User: The target is a DUF1491 domain-containing protein.

Target sequence: MTARITSALFVAQLTRRVFADGSFAAVERKGAEAAGAIFIVTRTRMGEVKLFSPAIQALAGDDGERRFMAEIIADDATLSLRWEREARFDPDFWVVEIETDAPERYLLIAED

Starting minibinder sequence: SEDEDEDGLYLPLKEGDLNIEIPDAKEKRLPFMLEFISGKVLQEGKVPEEKVRKAFAKLVKRFPDKKEEIEKALEEVLKELRKLQQ

Predicted structure:
Amino acid sequence: MTARITSALFVAQLTRRVFADGSFAAVERKGAEAAGAIFIVTRTRMGEVKLFSPAIQALAGDDGERRFMAEIIADDATLSLRWEREARFDPDFWVVEIETDAPERYLLIAED
Amino acid sequence: SEDEDEDGLYLPLKEGDLNIEIPDAKEKRLPFMLEFISGKVLQEGKVPEEKVRKAFAKLVKRFPDKKEEIEKALEEVLKELRKLQQ
Repeated sequence: MTARITSALFVAQLTRRVFADGSFAAVERKGAEAAGAIFIVTRTRMGEVKLFSPAIQALAGDDGERRFMAEIIADDATLSLRWEREARFDPDFWVVEIETDAPERYLLIAED
Repeated sequence: SEDEDEDGLYLPLKEGDLNIEIPDAKEKRLPFMLEFISGKVLQEGKVPEEKVRKAFAKLVKRFPDKKEEIEKALEEVLKELRKLQQ
């Protein structure tokens, strides 16, 4: 079975692209290097926050690319609760924050 | 690696999961780094003060010309953190 690139490599490539564009990125939580689920928090300079979760297998396609789905969050205060819930099911996930007003520049966002 | 004199900066803010890594931590990004680190400390709310001081000391070591700015940000975040813990 051909696996997609490792989670660690995806995160490294993502943050490198964000920094190359002159924007900010940070890893808030390090997950499993090979296959930990990757959650992306985007923040604009105005402070608007969005959450992108891994797309389900049916939406990921068969090309090995990681795809994400926008997840509606109420505000920043609920992110800690979201991570606590995720950790109860699978604690090996990554949380990466990137500064952008255009997440589609960096992420393949799943469509219907 | 503790000696992150290339591009990265690692800030262990508490035992366990909240440990911030900033891959390209150059001086020109210091205001964003301070805002980000402070925000995560306050969002977590239970970070021990000694861990916050230790993380900010790493910033001073990395950017000694910015000591006063970094220490001002430290005192501001500790003031807010104490309010959350009481």

Expert: All the structures and binding outcomes here are predicted, not measured.

User: What happens on changing the binder's phenylalanine 36 to tryptophan?

Expert: This mutant is predicted to bind far worse than the starting design. Phe36, on the binder's first helix, rests against the target's Phe24, Ala26 and Glu97. With tryptophan there is no reliable model of the complex, so it is only an inference that the larger ring fits poorly. The starting design remains the current lead.

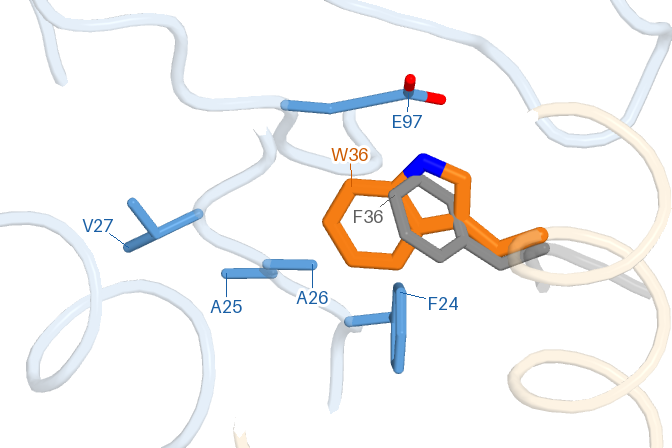
Phenylalanine 36 to tryptophan, overlaid on the earlier pose, with the old side chain gray, the new one orange and target residues, including Phe24, Ala26 and Glu97, blue. The close-ups each come from a single predicted structure, whose polar contacts are dashed; the text counts only contacts that most of the models share.

User: What about glutamine 43 to histidine?

Expert: It underperforms the current lead in silico. Gln43, further along the same helix, donates a hydrogen bond to the backbone of the target's Asp76. The mutant cannot be placed with confidence, but the shorter, stiffer histidine may be unable to reach that partner. Glutamine stays.

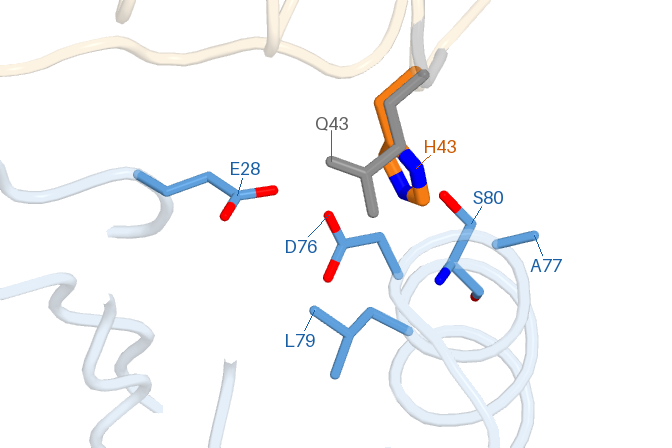
Glutamine 43 to histidine, overlaid on the earlier pose near the target's Asp76, Ala77 and Ser80.

User: And aspartate 17 to asparagine?

Expert: The mutant is predicted to bind far more weakly and is set aside. Asp17, on the binder's second strand, forms a salt bridge with the target's Arg29. Asparagine has nearly the same shape but no charge, which suggests that the charge matters, though the mutant's pose is too uncertain to confirm it.

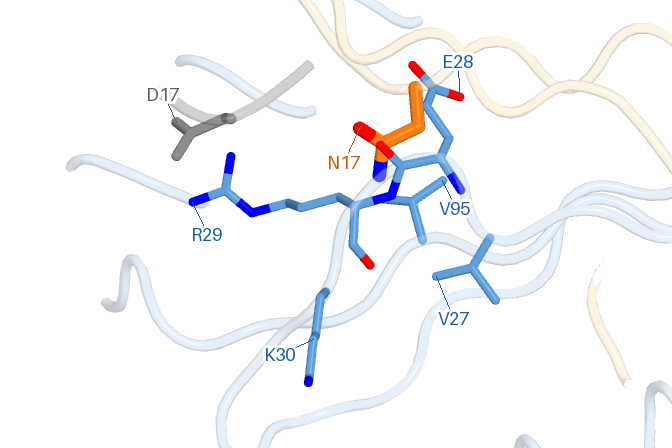
Aspartate 17 to asparagine, overlaid on the earlier pose near the target's Glu28, Arg29 and Lys30.

User: How does proline 23 to glutamine fare?

Expert: It is predicted to bind worse, so proline stays. Pro23 lies in the loop after the binder's second strand and touches Thr15 and Phe19 on a target helix. No dependable pose emerges for the mutant. A flexible, polar glutamine plausibly gives up both the compact nonpolar contact and the stiffness that proline lends a loop.

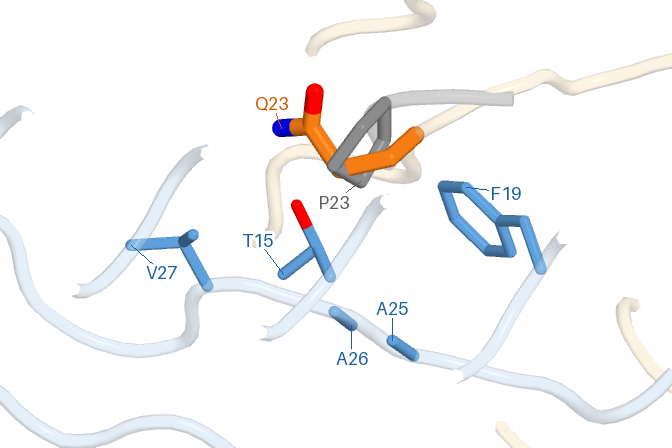
Proline 23 to glutamine, with target residues including Thr15 and Phe19.

User: What does glycine 39 to arginine do?

Expert: This mutant is predicted to bind better and becomes the current lead. Gly39, on the binder's first helix, has no consistent contact with the target. Arginine forms a salt bridge with the target's Glu97 and lies against its Arg43, apparently gaining more than the nearby like charge costs. Replacing glycine may also steady the helix. Meanwhile, the binder's Gln43 shifts its hydrogen bond from the backbone of the target's Asp76 to the side chain.

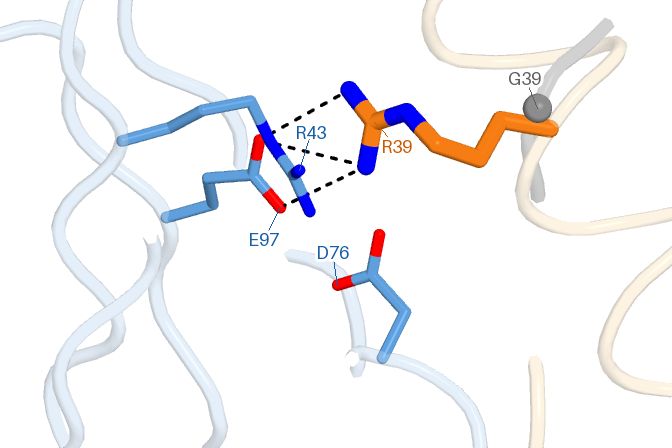
Glycine 39 to arginine, with the target's Arg43, Asp76 and Glu97.

User: With that arginine in place, what comes of phenylalanine 36 to tryptophan?

Expert: The mutant underperforms the current lead in silico. The binder's Phe36 still meets the target's Phe24, Ala26 and Glu97, and tryptophan again leaves the complex uncertain. A loss in both backgrounds suggests that this spot does not suit the bulkier ring, and phenylalanine is retained.

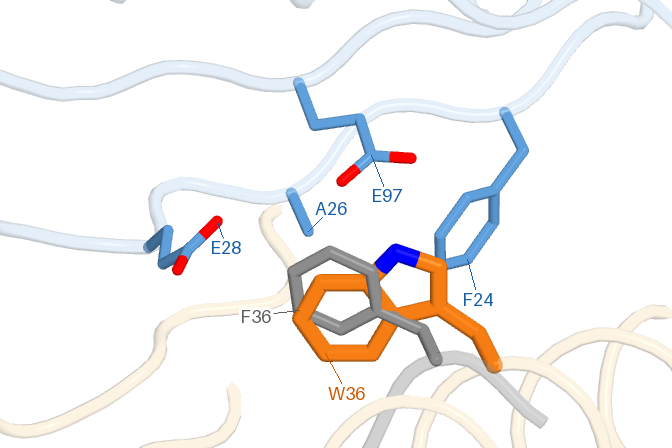
Phenylalanine 36 to tryptophan, with the target's Phe24, Ala26, Glu28 and Glu97.

User: How about aspartate 24 to isoleucine?

Expert: Predicted binding is far weaker, and the edit is dropped. The binder's loop residue Asp24 leans on the target's Phe19. Isoleucine might seem a natural partner for an aromatic ring, yet the mutant has no trustworthy pose. Perhaps aspartate supports a turn that a branched side chain disfavors.

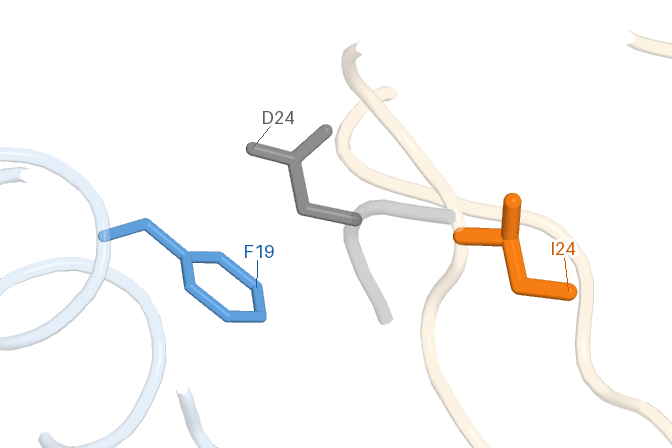
Aspartate 24 to isoleucine, with the target's Phe19.

User: What is the result of isoleucine 22 to phenylalanine?

Expert: It is predicted to bind far more tightly, and this mutant, which keeps Arg39, is now the current lead. Ile22, on the binder's second strand, touches the target's Phe24, whereas phenylalanine reaches both Phe24 and Ala26. The broad ring probably covers this nonpolar face of the target's strand more fully. The gain comes even though the binder's Arg29 loses a hydrogen bond to the backbone of the target's Phe19.

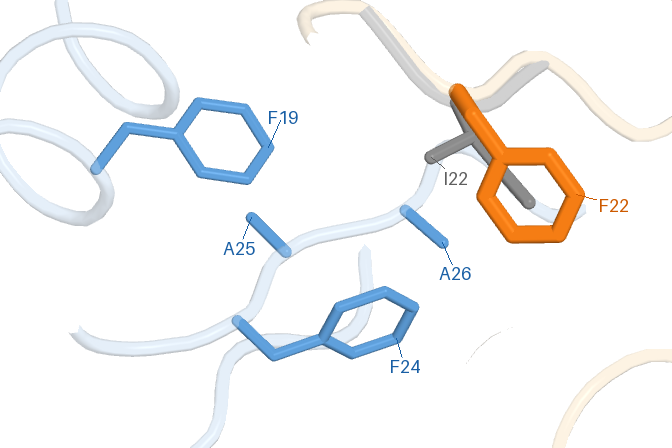
Isoleucine 22 to phenylalanine, with the target's Phe19, Phe24, Ala25 and Ala26.

User: And phenylalanine 22 to serine?

Expert: That mutant underperforms by a wide margin in silico, so the binder keeps Phe22. Serine is small and polar, and presumably cannot replace the ring lying over the target's Phe24 and Ala26, although its own contacts cannot be read reliably. Taken together, serine, isoleucine and phenylalanine suggest that this position rewards a large nonpolar surface.

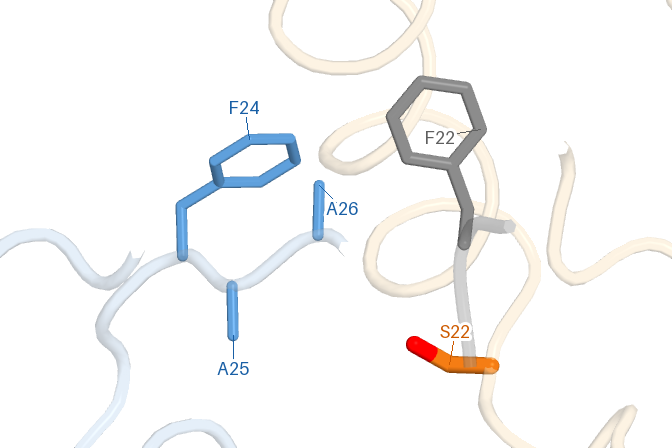
Phenylalanine 22 to serine, overlaid on the earlier pose near the target's Phe24, Ala25 and Ala26.

User: What happens with asparagine 19 to leucine?

Expert: It is predicted to bind far worse than the current lead and is not kept. The binder's Asn19, on the second strand, pairs backbone to backbone with the target's Glu28. Leucine only grazes the target from Val27 to Lys30, and the binder's Gly16 loses its hydrogen bond to the target's Arg29. Leucine has the same backbone groups, so its side chain probably alters how this stretch sits against the target.

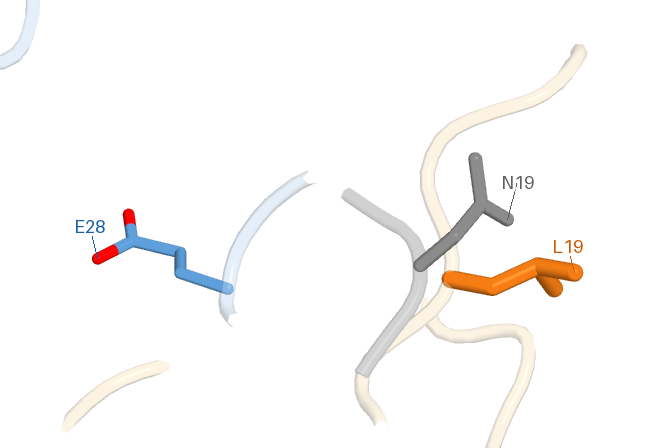
Asparagine 19 to leucine, with the target's Glu28.

User: What about glycine 16 to tryptophan?

Expert: This one is predicted to bind more weakly, leaving the current lead unchanged. Gly16 sits in a binder loop, where its backbone hydrogen bonds to the target's Arg29. Tryptophan loses that bond and finds no lasting contact in return. Glycine can adopt backbone angles that other residues resist, which may be what the bond requires.

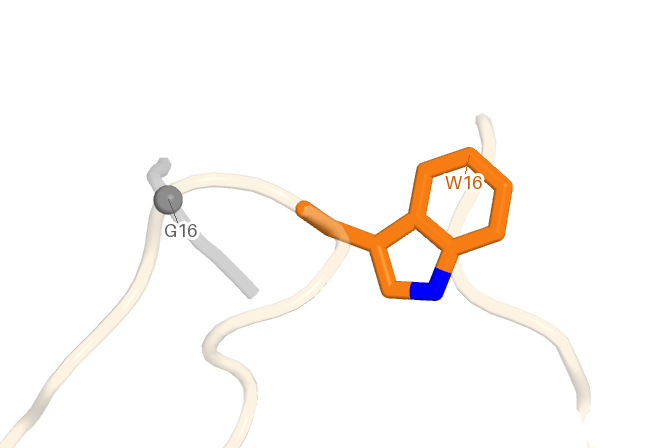
Glycine 16 to tryptophan, with the old binder overlaid on the new pose and no target residue near enough to draw.

User: How does phenylalanine 36 to histidine compare?

Expert: It heavily underperforms in silico, and phenylalanine stays. Both rings touch the target's Phe24, Ala26, Glu28 and Glu97, so the contacts do not explain the drop. Histidine is smaller and more polar, and alongside the tryptophan mutants it suggests that both size and nonpolar character matter here.

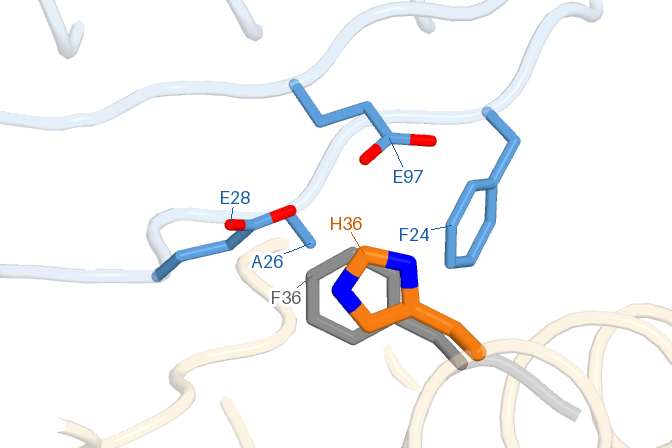
Phenylalanine 36 to histidine, with the target's Phe24, Ala26, Glu28 and Glu97.

User: Now that the binder has Phe22, what does aspartate 24 to isoleucine do?

Expert: The mutant is predicted to bind worse, so aspartate remains. Isoleucine touches the target's Phe19 just as aspartate does, but further away the binder's Gly16 and Asn19 lose their hydrogen bonds to the target's Arg29 and Glu28, respectively. This fits the idea that the loop's shape helps align the preceding strand.

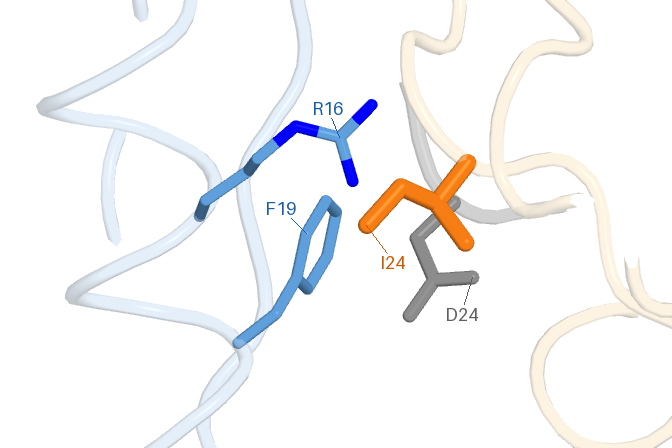
Aspartate 24 to isoleucine, with the target's Arg16 and Phe19.

User: And leucine 18 to methionine?

Expert: Weaker binding is predicted, and the edit is left behind. Leu18, on the binder's second strand, rests against the target's Glu28, which methionine scarcely brushes. The hydrogen bonds from the binder's Gly16 and Asn19 to the target disappear here too. Branched leucine may brace this segment better than flexible methionine does.

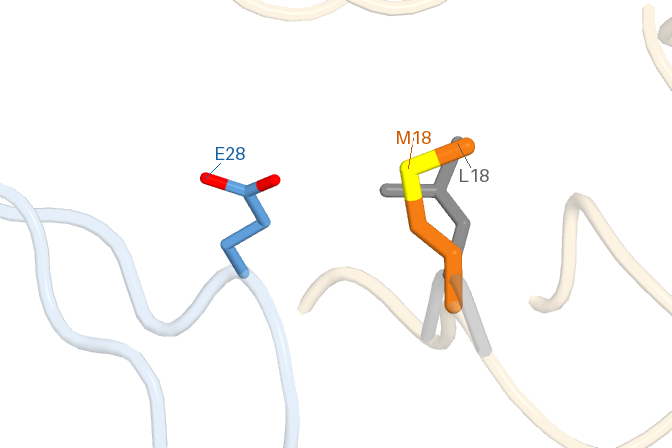
Leucine 18 to methionine, with the target's Glu28.

User: What follows from glutamate 21 to aspartate?

Expert: It performs about the same in silico, so the current lead keeps glutamate. The binder's Glu21, also on the second strand, makes a backbone hydrogen bond with the target's Val27 and a salt bridge with its Lys30. The shorter aspartate loses the salt bridge but preserves the backbone bond and settles against Val27. That salt bridge therefore seems dispensable, or else the new contact offsets its loss.

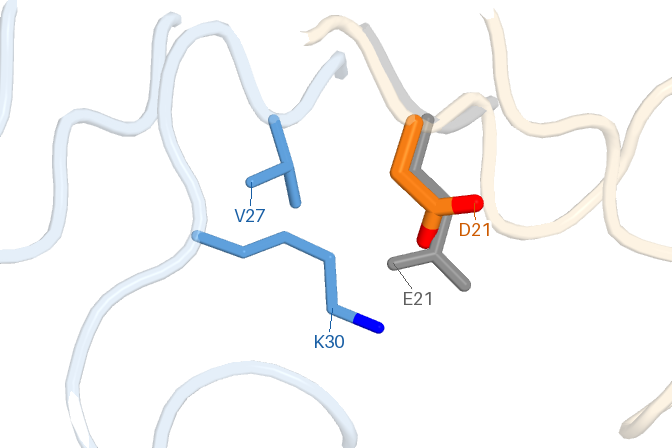
Glutamate 21 to aspartate, with the target's Val27 and Lys30.

User: What about the binder's arginine 29 to tryptophan?

Expert: This mutant outperforms the current lead in silico and takes its place. From the binder's first helix, arginine touches only the target's Phe19, while tryptophan spreads across Phe19, Gly22, Ser23 and Phe24. Its wide, flat ring likely suits this uncharged patch better. Elsewhere, the binder's Glu21 now lies against the target's Lys30, and the binder's Phe36 loses touch with the target's Phe24.

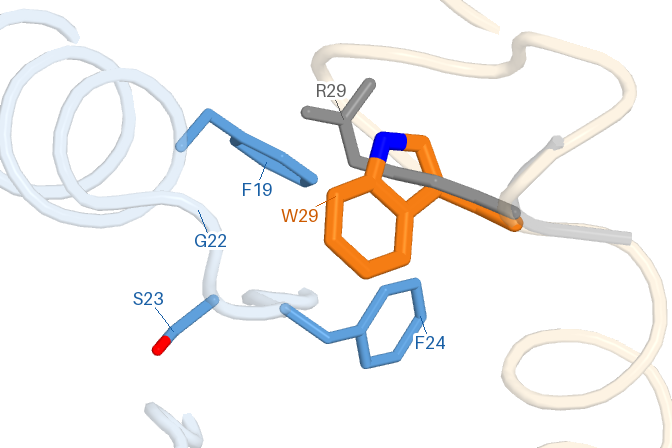
Arginine 29 to tryptophan, with the target's Phe19, Gly22, Ser23 and Phe24.

User: Which design is best overall?

Expert: It is the one combining glycine 39 to arginine, isoleucine 22 to phenylalanine and arginine 29 to tryptophan. It is predicted to bind far better than the starting design, and its interface is modelled with confidence.

Its sequence: SEDEDEDGLYLPLKEGDLNIEFPDAKEKWLPFMLEFISRKVLQEGKVPEEKVRKAFAKLVKRFPDKKEEIEKALEEVLKELRKLQQ

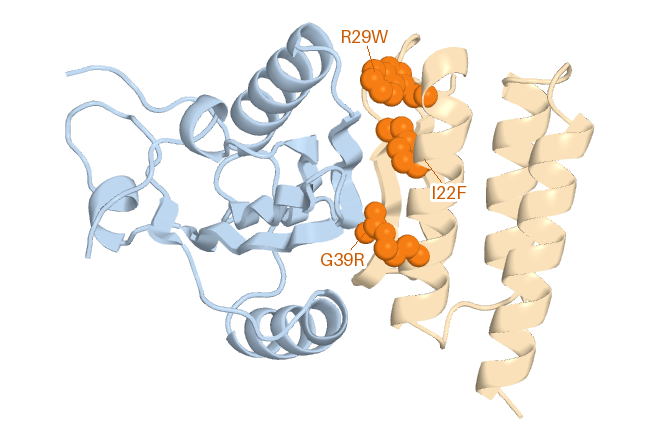
The whole final complex, with the target pale blue, the binder pale orange and the side chains that differ from the start as orange spheres.

User: So what does this target want from a binder?

Expert: The predictions favor nonpolar cover for the target's Phe19, Phe24 and Ala26. On the binder, that means phenylalanine at 22 and 36, tryptophan at 29 and proline at 23, with Phe32 and Met33 also in contact but untested. The particular ring matters, since neither tryptophan nor histidine substitutes well at 36.

They also favor a binder strand paired with the backbone of the target's Val27 and Glu28. The binder's Gly16, Leu18, Asn19 and Asp24 appear to support that pairing, while position 21 accepts glutamate or aspartate. Among polar contacts, they prefer an acidic residue at 17, which pairs with the target's Arg29 in the starting design, arginine at 39 for the target's Glu97, and glutamine at 43 for the target's Asp76.

The edits to avoid, by these predictions, are polar replacements at binder positions 22, 23 and 36, removal of the charge at 17, and bulky nonpolar side chains at 16, 19 and 24, where backbone shape seems to count for more than added surface.